Q: What is the target?

A: A PadR family transcriptional regulator from Actinoplanes, possibly just one domain of it.

Q: The binder is an antibody Fv, and these are the sequences.

Target: MPEPTLLILTALSAQPLHGYGIVQSVLLLSGGEVKLRPGLLFGALDRLDQQGLIAVDREDEVGGRVRRYYRLSDRGAAVLAAQPRPRATVAVRPSLAGGAA

Starting Fv: VH: QVQLVQSGAEVKKPGASVKVSCKASGYTFNTLNISWVRQAPGQGIEWMGWIIAIVGLTNYAQKVQGRVTMTTDRSTSTAYMDLRSLRSDDTAVYYCARNLGGKGSDSDSYGARQVWGQGTTVTVSS VL: DVVMTQSPLSLPVTLGQPASISCRSSQSLLDDDGDTDLNWFQQRPGQSPRRLIYKASNRASGVPDRFSGSGSGTDFTLKISRVEAEDVGFYYCMQTFQYTRTFGGGTKVEIK

Predicted structure:
């Protein structure tokens, strides 16, 4: 499995997202090629949080369970900006940003 | 309609490199997520890898890991597959394909329609 | 990596008769959304492959309805209800459950 760090950071660069929102954004950004499974997703989110590249933005309750929204940290934004600039764009649905829709 | 047009046939010696191009044609080709496969003479299809162009993320088959580099150039709508340290068992027809995976894509808005290049024959012989 | 095993390796058929190709995976291809991550491809002699079936049973655009896919879990079947001369060639299954894709070994369909 390739490291999904840059895809996840790119997904969060527009706005905070919860886990399902990140899966949908990565799916769109990858043109349908990469669908993050829950174990891979939450393992990556835990690692990125420990590295200080993302942080919990807020939590709310849905059905009695806590739902976490993650945001890109300043350090995470710096890591993303330091990458060689890709020469391609993919279509991004406005609703992937949640409130931006 | 989107088409993928690959570069012409190549004859190489062992130890050389080859760089195969895959140019997308059509109106706007904004998705450069390209998979590469190869097919040795008389053999089945072998997956080599894919590239997700927006972040430059690549995933290579273990058999070619370390010898292959996949890149894209949006200004020319072209994907490239560079295979180094060629061996005789790298002799094959190399294909590029869009949306080979097909997962999670069920409409054209995600580039769901699959498109294949015509193939590029690479012959490695001493 | 997920191993994909096809049978038979060679399938001689009579025009107008049905054909059936089997594919087995070394692990379940059922994903978390309930989709089965299995594709079927056709490669006619001298041509690039093309996708026939995605998600185990959905025909790709432009594929004749004589082609159908079935199966779940680890056992999959591609059927051609009435073989036509243009159906000669190789058929491959491919899994997309893992990010590292793998193909079956292929099945050659020939007219007797």
């Amino acid at each position: 499995m390739p490291e999904p760090t840059l895809l996840i950071l790119t997904a969060l660069s527009a706005q905070p997202l919860h886990g399902y929102g990140i899966v949908q954004s990565v799916l769109l950004l990858s043109g349908g090629e990469v669908k993050l499974r829950p174990g891979l997703l939450f393992g990556a989110l835990d690692r990125l949080d420990q590295q200080g590249l993302i942080a919990v933005d807020r939590e709310d309750e849905v059905g009695g369970r806590v739902r976490r929204y993650y945001r890109l940290s300043d350090r995470g934004a710096a890591v993303l900006a330091a990458q060689p600039r890709p020469r391609a764009t993919v279509a991004v649905r406005p609703s992937l940003a949640g409130g931006a829709a | 309609q989107v088409q993928l047009v690959q570069s012409g046939a190549e004859v190489k010696k062992p130890g050389a490199s080859v760089k195969v191009s895959c140019k997308a044609s059509g109106y706007t080709f904004n998705t450069l997520n390209i998979s590469w496969v190869r097919q040795a003479p008389g053999q089945g299809i072998e997956w080599m890898g894919w590239i997700i162009a927006i972040v430059g993320l690549t995933n290579y088959a273990q058999k070619v890991q370390g010898r292959v580099t996949m890149t894209t150039d949006r200004s020319t709508s072209t994907a490239y597959m560079d295979l180094r340290s060629l061996r005789s068992d790298d002799t094959a027809v190399y294909y590029c394909a869009r949306n080979l995976g097909g997962k999670g894509s069920d409409s054209d808005s995600y580039g769901a329609r699959q498109v294949w290049g015509q193939g590029t024959t690479v012959t490695v012989s001493s | 990596d997920v191993v994909m095993t096809q049978s038979p390796l060679s399938l001689p058929v009579t025009l107008g008769q049905p054909a059936s190709i089997s594919c087995r995976s070394s692990q379940s291809l059922l994903d978390d959304d309930g989709d089965t991550d299995l594709n079927w491809f056709q490669q006619r002699p001298g041509q690039s492959p093309r996708r026939l079936i995605y998600k185990a049973s959905n025909r790709a655009s432009g594929v004749p309805d004589r082609f159908s896919g079935s199966g779940s879990g680890t056992d999959f079947t591609l059927k051609i209800s009435r073989v036509e001369a243009e159906d000669v060639g190789f058929y491959y299954c491919m899994q997309t459950f893992q990010y590292t894709r793998t193909f079956g070994g292929g099945t050659k369909v020939e007219i007797k």

Where is the site?

A: It takes in the target's N-terminus, nearby helices and the loop from Gly31 to Arg37. Target residues go unprefixed, while H: and L: mark the binder's heavy and light chains, each numbered sequentially. All structures and outcomes here are computed, not measured.

Q: Can I order H:S105T + L:Y99I without worrying about losing binding?

A: No, predicted binding drops, and no reliable pose emerges. H:Ser105 has no steady contact, but L:Tyr99 lies against Met1, Pro2, Val34, Lys35 and Leu40 and hydrogen-bonds to the Lys35 backbone. Losing its ring and hydroxyl is the likelier cause.

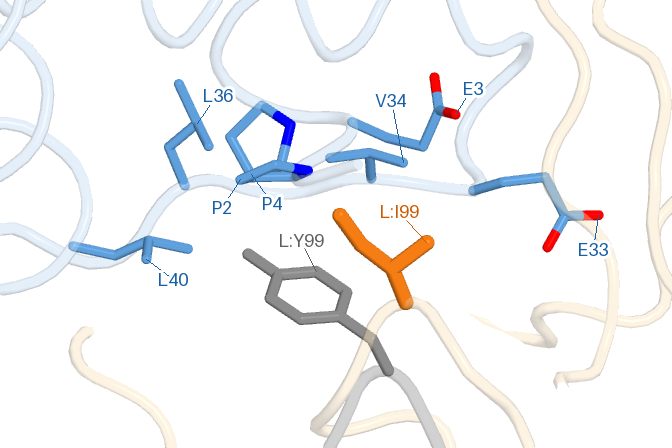
L:Y99I near Pro2, Val34 and Leu40, with the old side chain gray, the new one orange and target residues blue. Throughout, dashed lines are the polar contacts of just the one model drawn; only those that persist from model to model count as bonds in the text.

Q: Tell me whether H:I54L + L:D33Y gains or loses affinity.

A: It gains predicted affinity and becomes the baseline. L:Tyr33 trades a Lys35 salt bridge for packing against Tyr20, Val23, Lys35, Leu36 and Pro38, plus a hydrogen bond to the Leu36 backbone. An aromatic ring plausibly suits this largely nonpolar patch. H:Leu54 keeps the Leu29 contact and adds Thr89 and a backbone hydrogen bond to Arg85, so either edit may contribute.

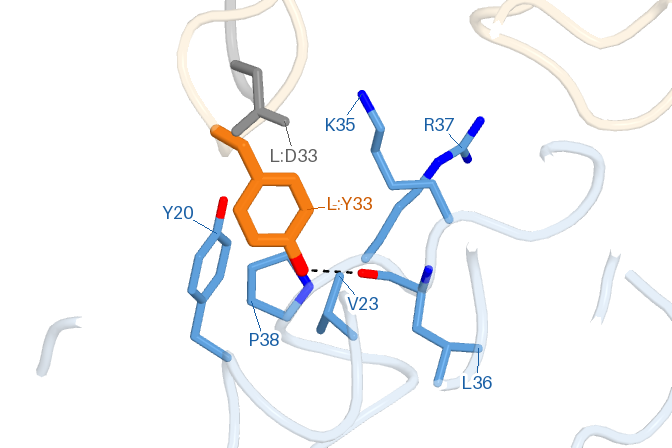
L:D33Y among Tyr20, Val23, Lys35, Leu36 and Pro38.

Q: Which direction does binding move with H:L100K + H:Y110L?

A: Upward in the predictions, so both edits carry forward. H:Tyr110 has no steady contact in the baseline, whereas leucine settles against Leu27, Leu28 and Gly32. H:Lys100 gives up only a faint touch on Glu33. The hydrophobic packing, perhaps with a new L:Asp32 salt bridge to Arg37, seems to outweigh backbone hydrogen bonds lost elsewhere.

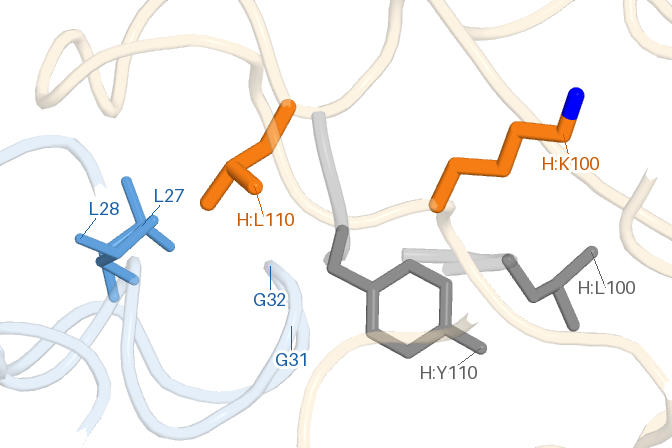
H:Y110L and H:L100K with Leu27, Leu28 and Gly32, the old binder laid onto the new pose.

Q: Describe how H:T31V + H:N99L binds compared with the baseline.

A: Far more weakly, as modelled, and the pose shifts. Position H:31 only grazes the target either way. H:Leu99 loses asparagine's hydrogen bond to the Gly31 backbone, and H:Leu110 slips off Leu27. A bulky nonpolar group may fit poorly beside that polar backbone.

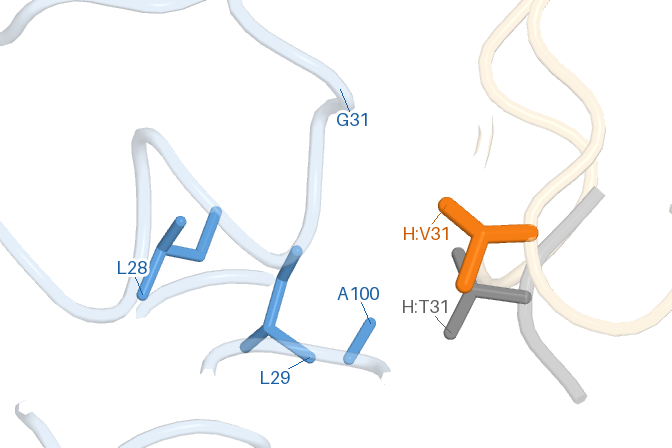
H:T31V near Leu28, Leu29 and Gly31.

Q: Does H:I52P + H:N59Q make this binder stickier?

A: No, it is predicted to be much less sticky. H:Ile52 rests on Ser30 and Glu33, but proline meets Glu3 in a shifted pose, and H:Gln59 loses asparagine's contact with Pro2. Proline's constrained backbone may distort CDR-H2.

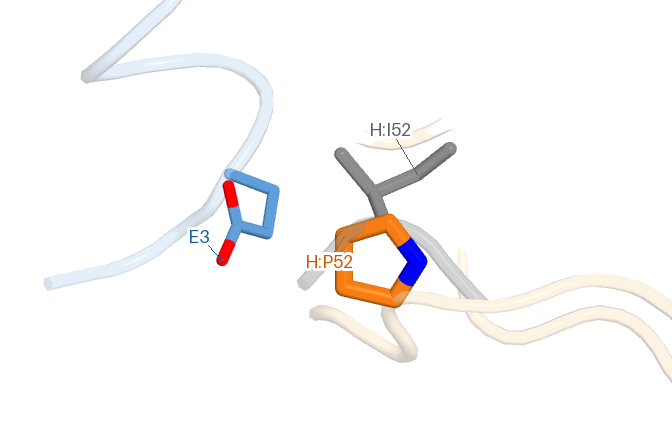
H:I52P with Glu3, the old binder laid onto the new pose.

Q: Where does H:I52N + L:D32Y land relative to the baseline?

A: Far below it in predicted binding, without a dependable pose. Polar asparagine replaces the isoleucine against Ser30 and Glu33, while tyrosine removes the charge that pairs L:Asp32 with Arg37, beside Pro38. Either could be responsible.

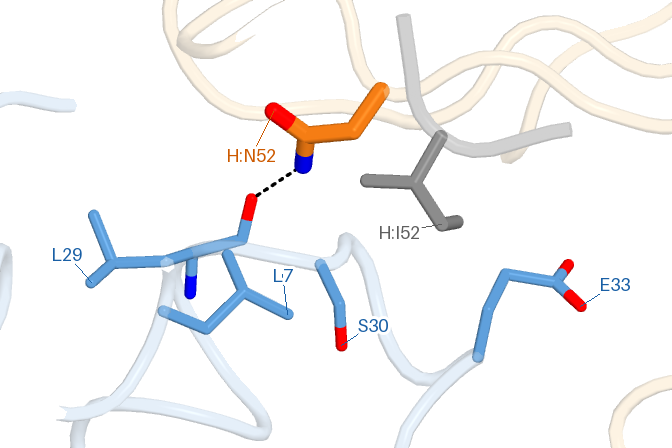
H:I52N near Leu29, Ser30 and Glu33.

Q: Can I order H:Y27I + H:G111Y and expect to keep binding?

A: Yes, predicted binding improves, making this the baseline. Position H:27 has no steady contact before or after. H:Gly111 has none either, but tyrosine there leans on Gly32 and hydrogen-bonds to its backbone. Glycine leaves the target's backbone accessible, which probably suits a ring with a hydroxyl.

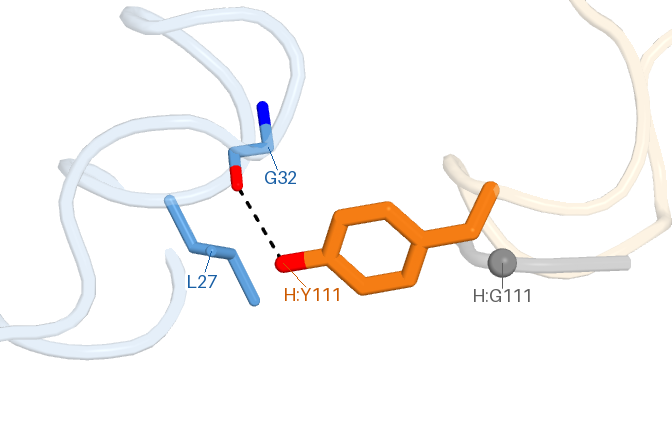
H:G111Y beside Leu27 and Gly32.

Q: Does H:L57F + H:L110F gain or lose affinity?

A: It loses predicted affinity. H:Phe57 keeps Leu7 but exchanges Pro2 for Glu3 and Val34. H:Phe110 keeps Leu28, Gly31 and Gly32 but misses Leu27, and L:Tyr33 leaves Tyr20. The extra bulk may disturb the fit.

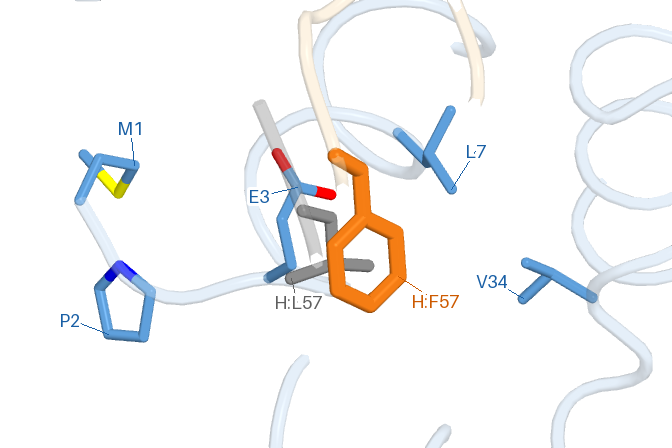
H:L57F among Pro2, Glu3, Leu7 and Val34.

Q: Which way does binding move with H:L54I + L:Y33D?

A: Downward, by prediction. Both positions revert to their starting residues. H:Ile54 merely brushes Leu7, Thr10 and Leu29. L:Asp33 regains the Lys35 salt bridge, but L:Asp37 loses its own, and tyrosine's broad packing disappears. Another acid here apparently adds little.

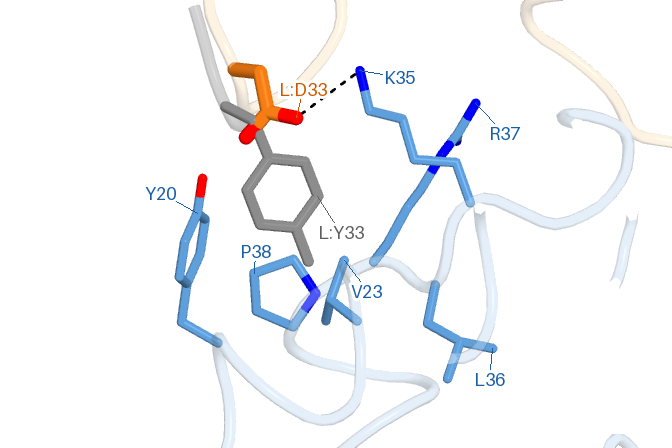
L:Y33D with Tyr20, Val23, Lys35, Leu36 and Pro38.

Q: How does H:I52L + L:D32G bind compared with the baseline?

A: More weakly, in the model. H:Leu52 meets Ser30 and Glu33 just as isoleucine does, while L:Gly32 loses aspartate's contact with Pro38. That loss, a more flexible loop or leucine's different branching could each matter.

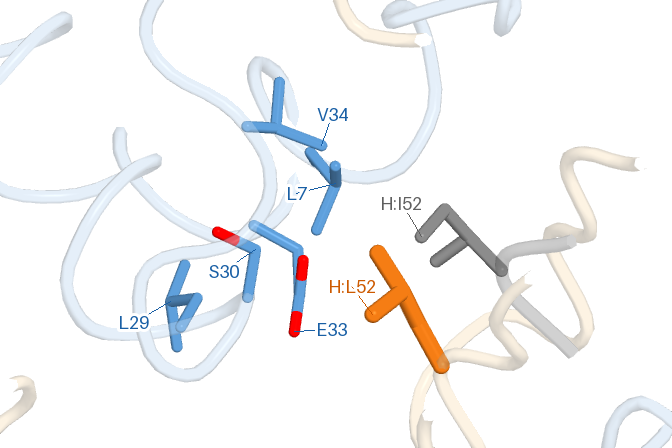
H:I52L near Ser30 and Glu33.

Q: Is the binder stickier with H:G56L + H:N99D?

A: No, it is computed to be far less sticky, with no trustworthy pose. H:Gly56 only skims Arg85, but leucine could strain its turn. Aspartate cannot donate H:Asn99's hydrogen bond to the Gly31 backbone, and it may repel Glu33.

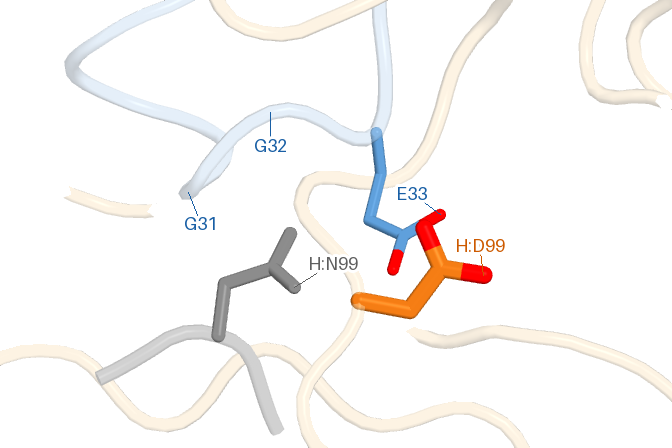
H:N99D with Gly31, Gly32 and Glu33, the variant laid onto the baseline's pose.

Q: Where does H:N33R + L:R101H land against the baseline?

A: Below it in predicted binding. H:Arg33 keeps asparagine's contacts with Ser30 and Gly31. L:Arg101 holds Glu33 through a salt bridge and a hydrogen bond to its backbone, but the shorter, mostly neutral histidine scarcely reaches it. H:Ile52 also leaves Glu33, so a looser hold on that glutamate is the likely cost.

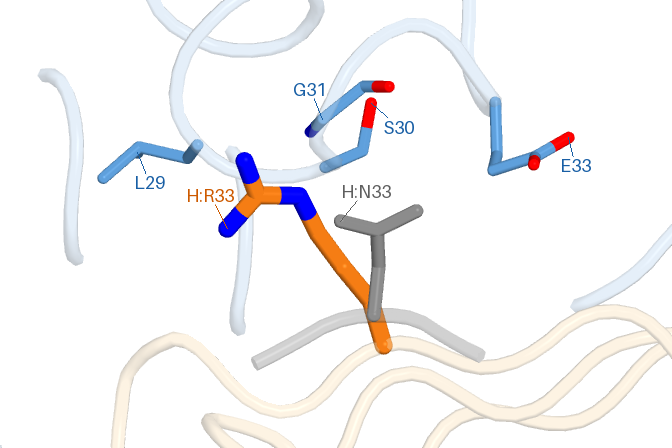
H:N33R near Ser30, Gly31 and Glu33.

Q: Can I order H:F29I + L:F97A without losing binding?

A: Yes, predicted binding holds about steady, though the baseline stays. Position H:29 has no steady contact either way. L:Ala97 replaces phenylalanine's packing on Arg37 with a hydrogen bond from its own backbone, so the ring looks dispensable.

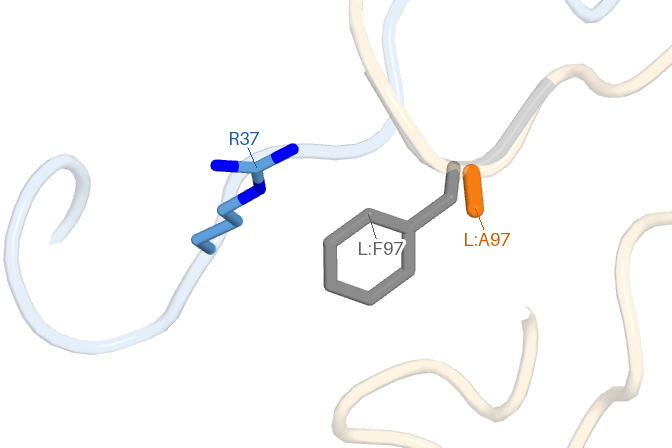
L:F97A beside Arg37.

Q: Tell me whether H:L110F + L:D35E gains or loses affinity.

A: Neither; predicted affinity is about unchanged, and the edits are not kept. L:Glu35 preserves aspartate's salt bridge to Lys35. H:Phe110 retains Leu28 and Gly31 but loses Leu27 and Gly32. Its apparent tolerance here points toward H:L57F as the earlier pairing's problem, without proving it.

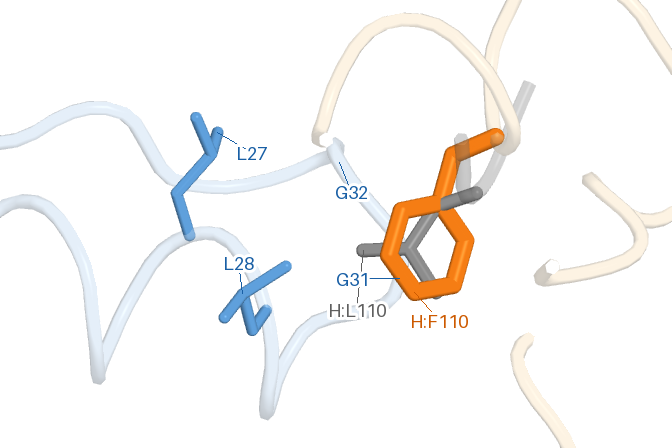
H:L110F with Leu27, Leu28, Gly31 and Gly32.

Q: Which direction does binding move with H:N59M + H:N99S?

A: Predicted binding stays roughly flat, leaving the baseline in place. H:Met59 keeps the Pro2 contact and adds Met1, while H:Ser99 loses the Gly31 hydrogen bond and hardly touches it. Either methionine compensates, or being small, polar and uncharged matters more at H:99 than the bond itself.

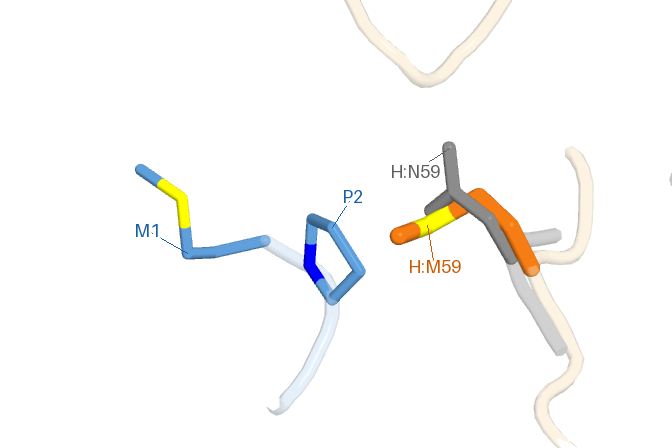
H:N59M beside Met1 and Pro2.

Q: Which design is best overall?

A: The one carrying H:Y27I + H:I54L + H:L100K + H:Y110L + H:G111Y + L:D33Y. Its predicted binding is far better than the start's, and its modelled interface is confident.

Final Fv: VH: QVQLVQSGAEVKKPGASVKVSCKASGITFNTLNISWVRQAPGQGIEWMGWIIALVGLTNYAQKVQGRVTMTTDRSTSTAYMDLRSLRSDDTAVYYCARNKGGKGSDSDSLYARQVWGQGTTVTVSS VL: DVVMTQSPLSLPVTLGQPASISCRSSQSLLDDYGDTDLNWFQQRPGQSPRRLIYKASNRASGVPDRFSGSGSGTDFTLKISRVEAEDVGFYYCMQTFQYTRTFGGGTKVEIK

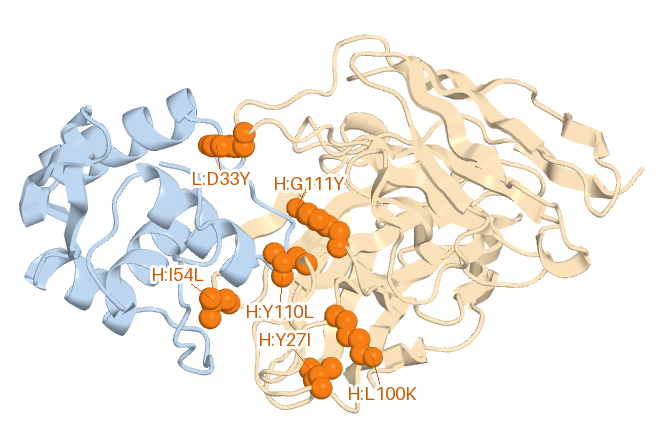
The final complex, with the target pale blue, the binder pale orange and side chains that differ from the start as orange spheres.

Q: What does this target want from a binder?

A: Since edits come in pairs, individual preferences are inferences. The predictions favor a charged grip on the target's loop: L:Arg101 on Glu33, and acids at L:31, L:35 and L:37 around Lys35. They favor tyrosines at L:33, L:99 and H:111, which combine packing with hydrogen bonds to that loop's backbone. Aliphatic side chains suit the flanks, with H:Ile52 on Ser30, H:Leu54 on Leu29, H:Leu57 on Pro2 and Leu7, and H:Leu110 on Leu27 and Leu28.

They disfavor variants that replace H:Ile52, L:Asp32, L:Tyr99 or L:Arg101, enlarge H:Gly56 or H:Leu57, or put leucine or aspartate at H:99, where a small, neutral, polar side chain fares best.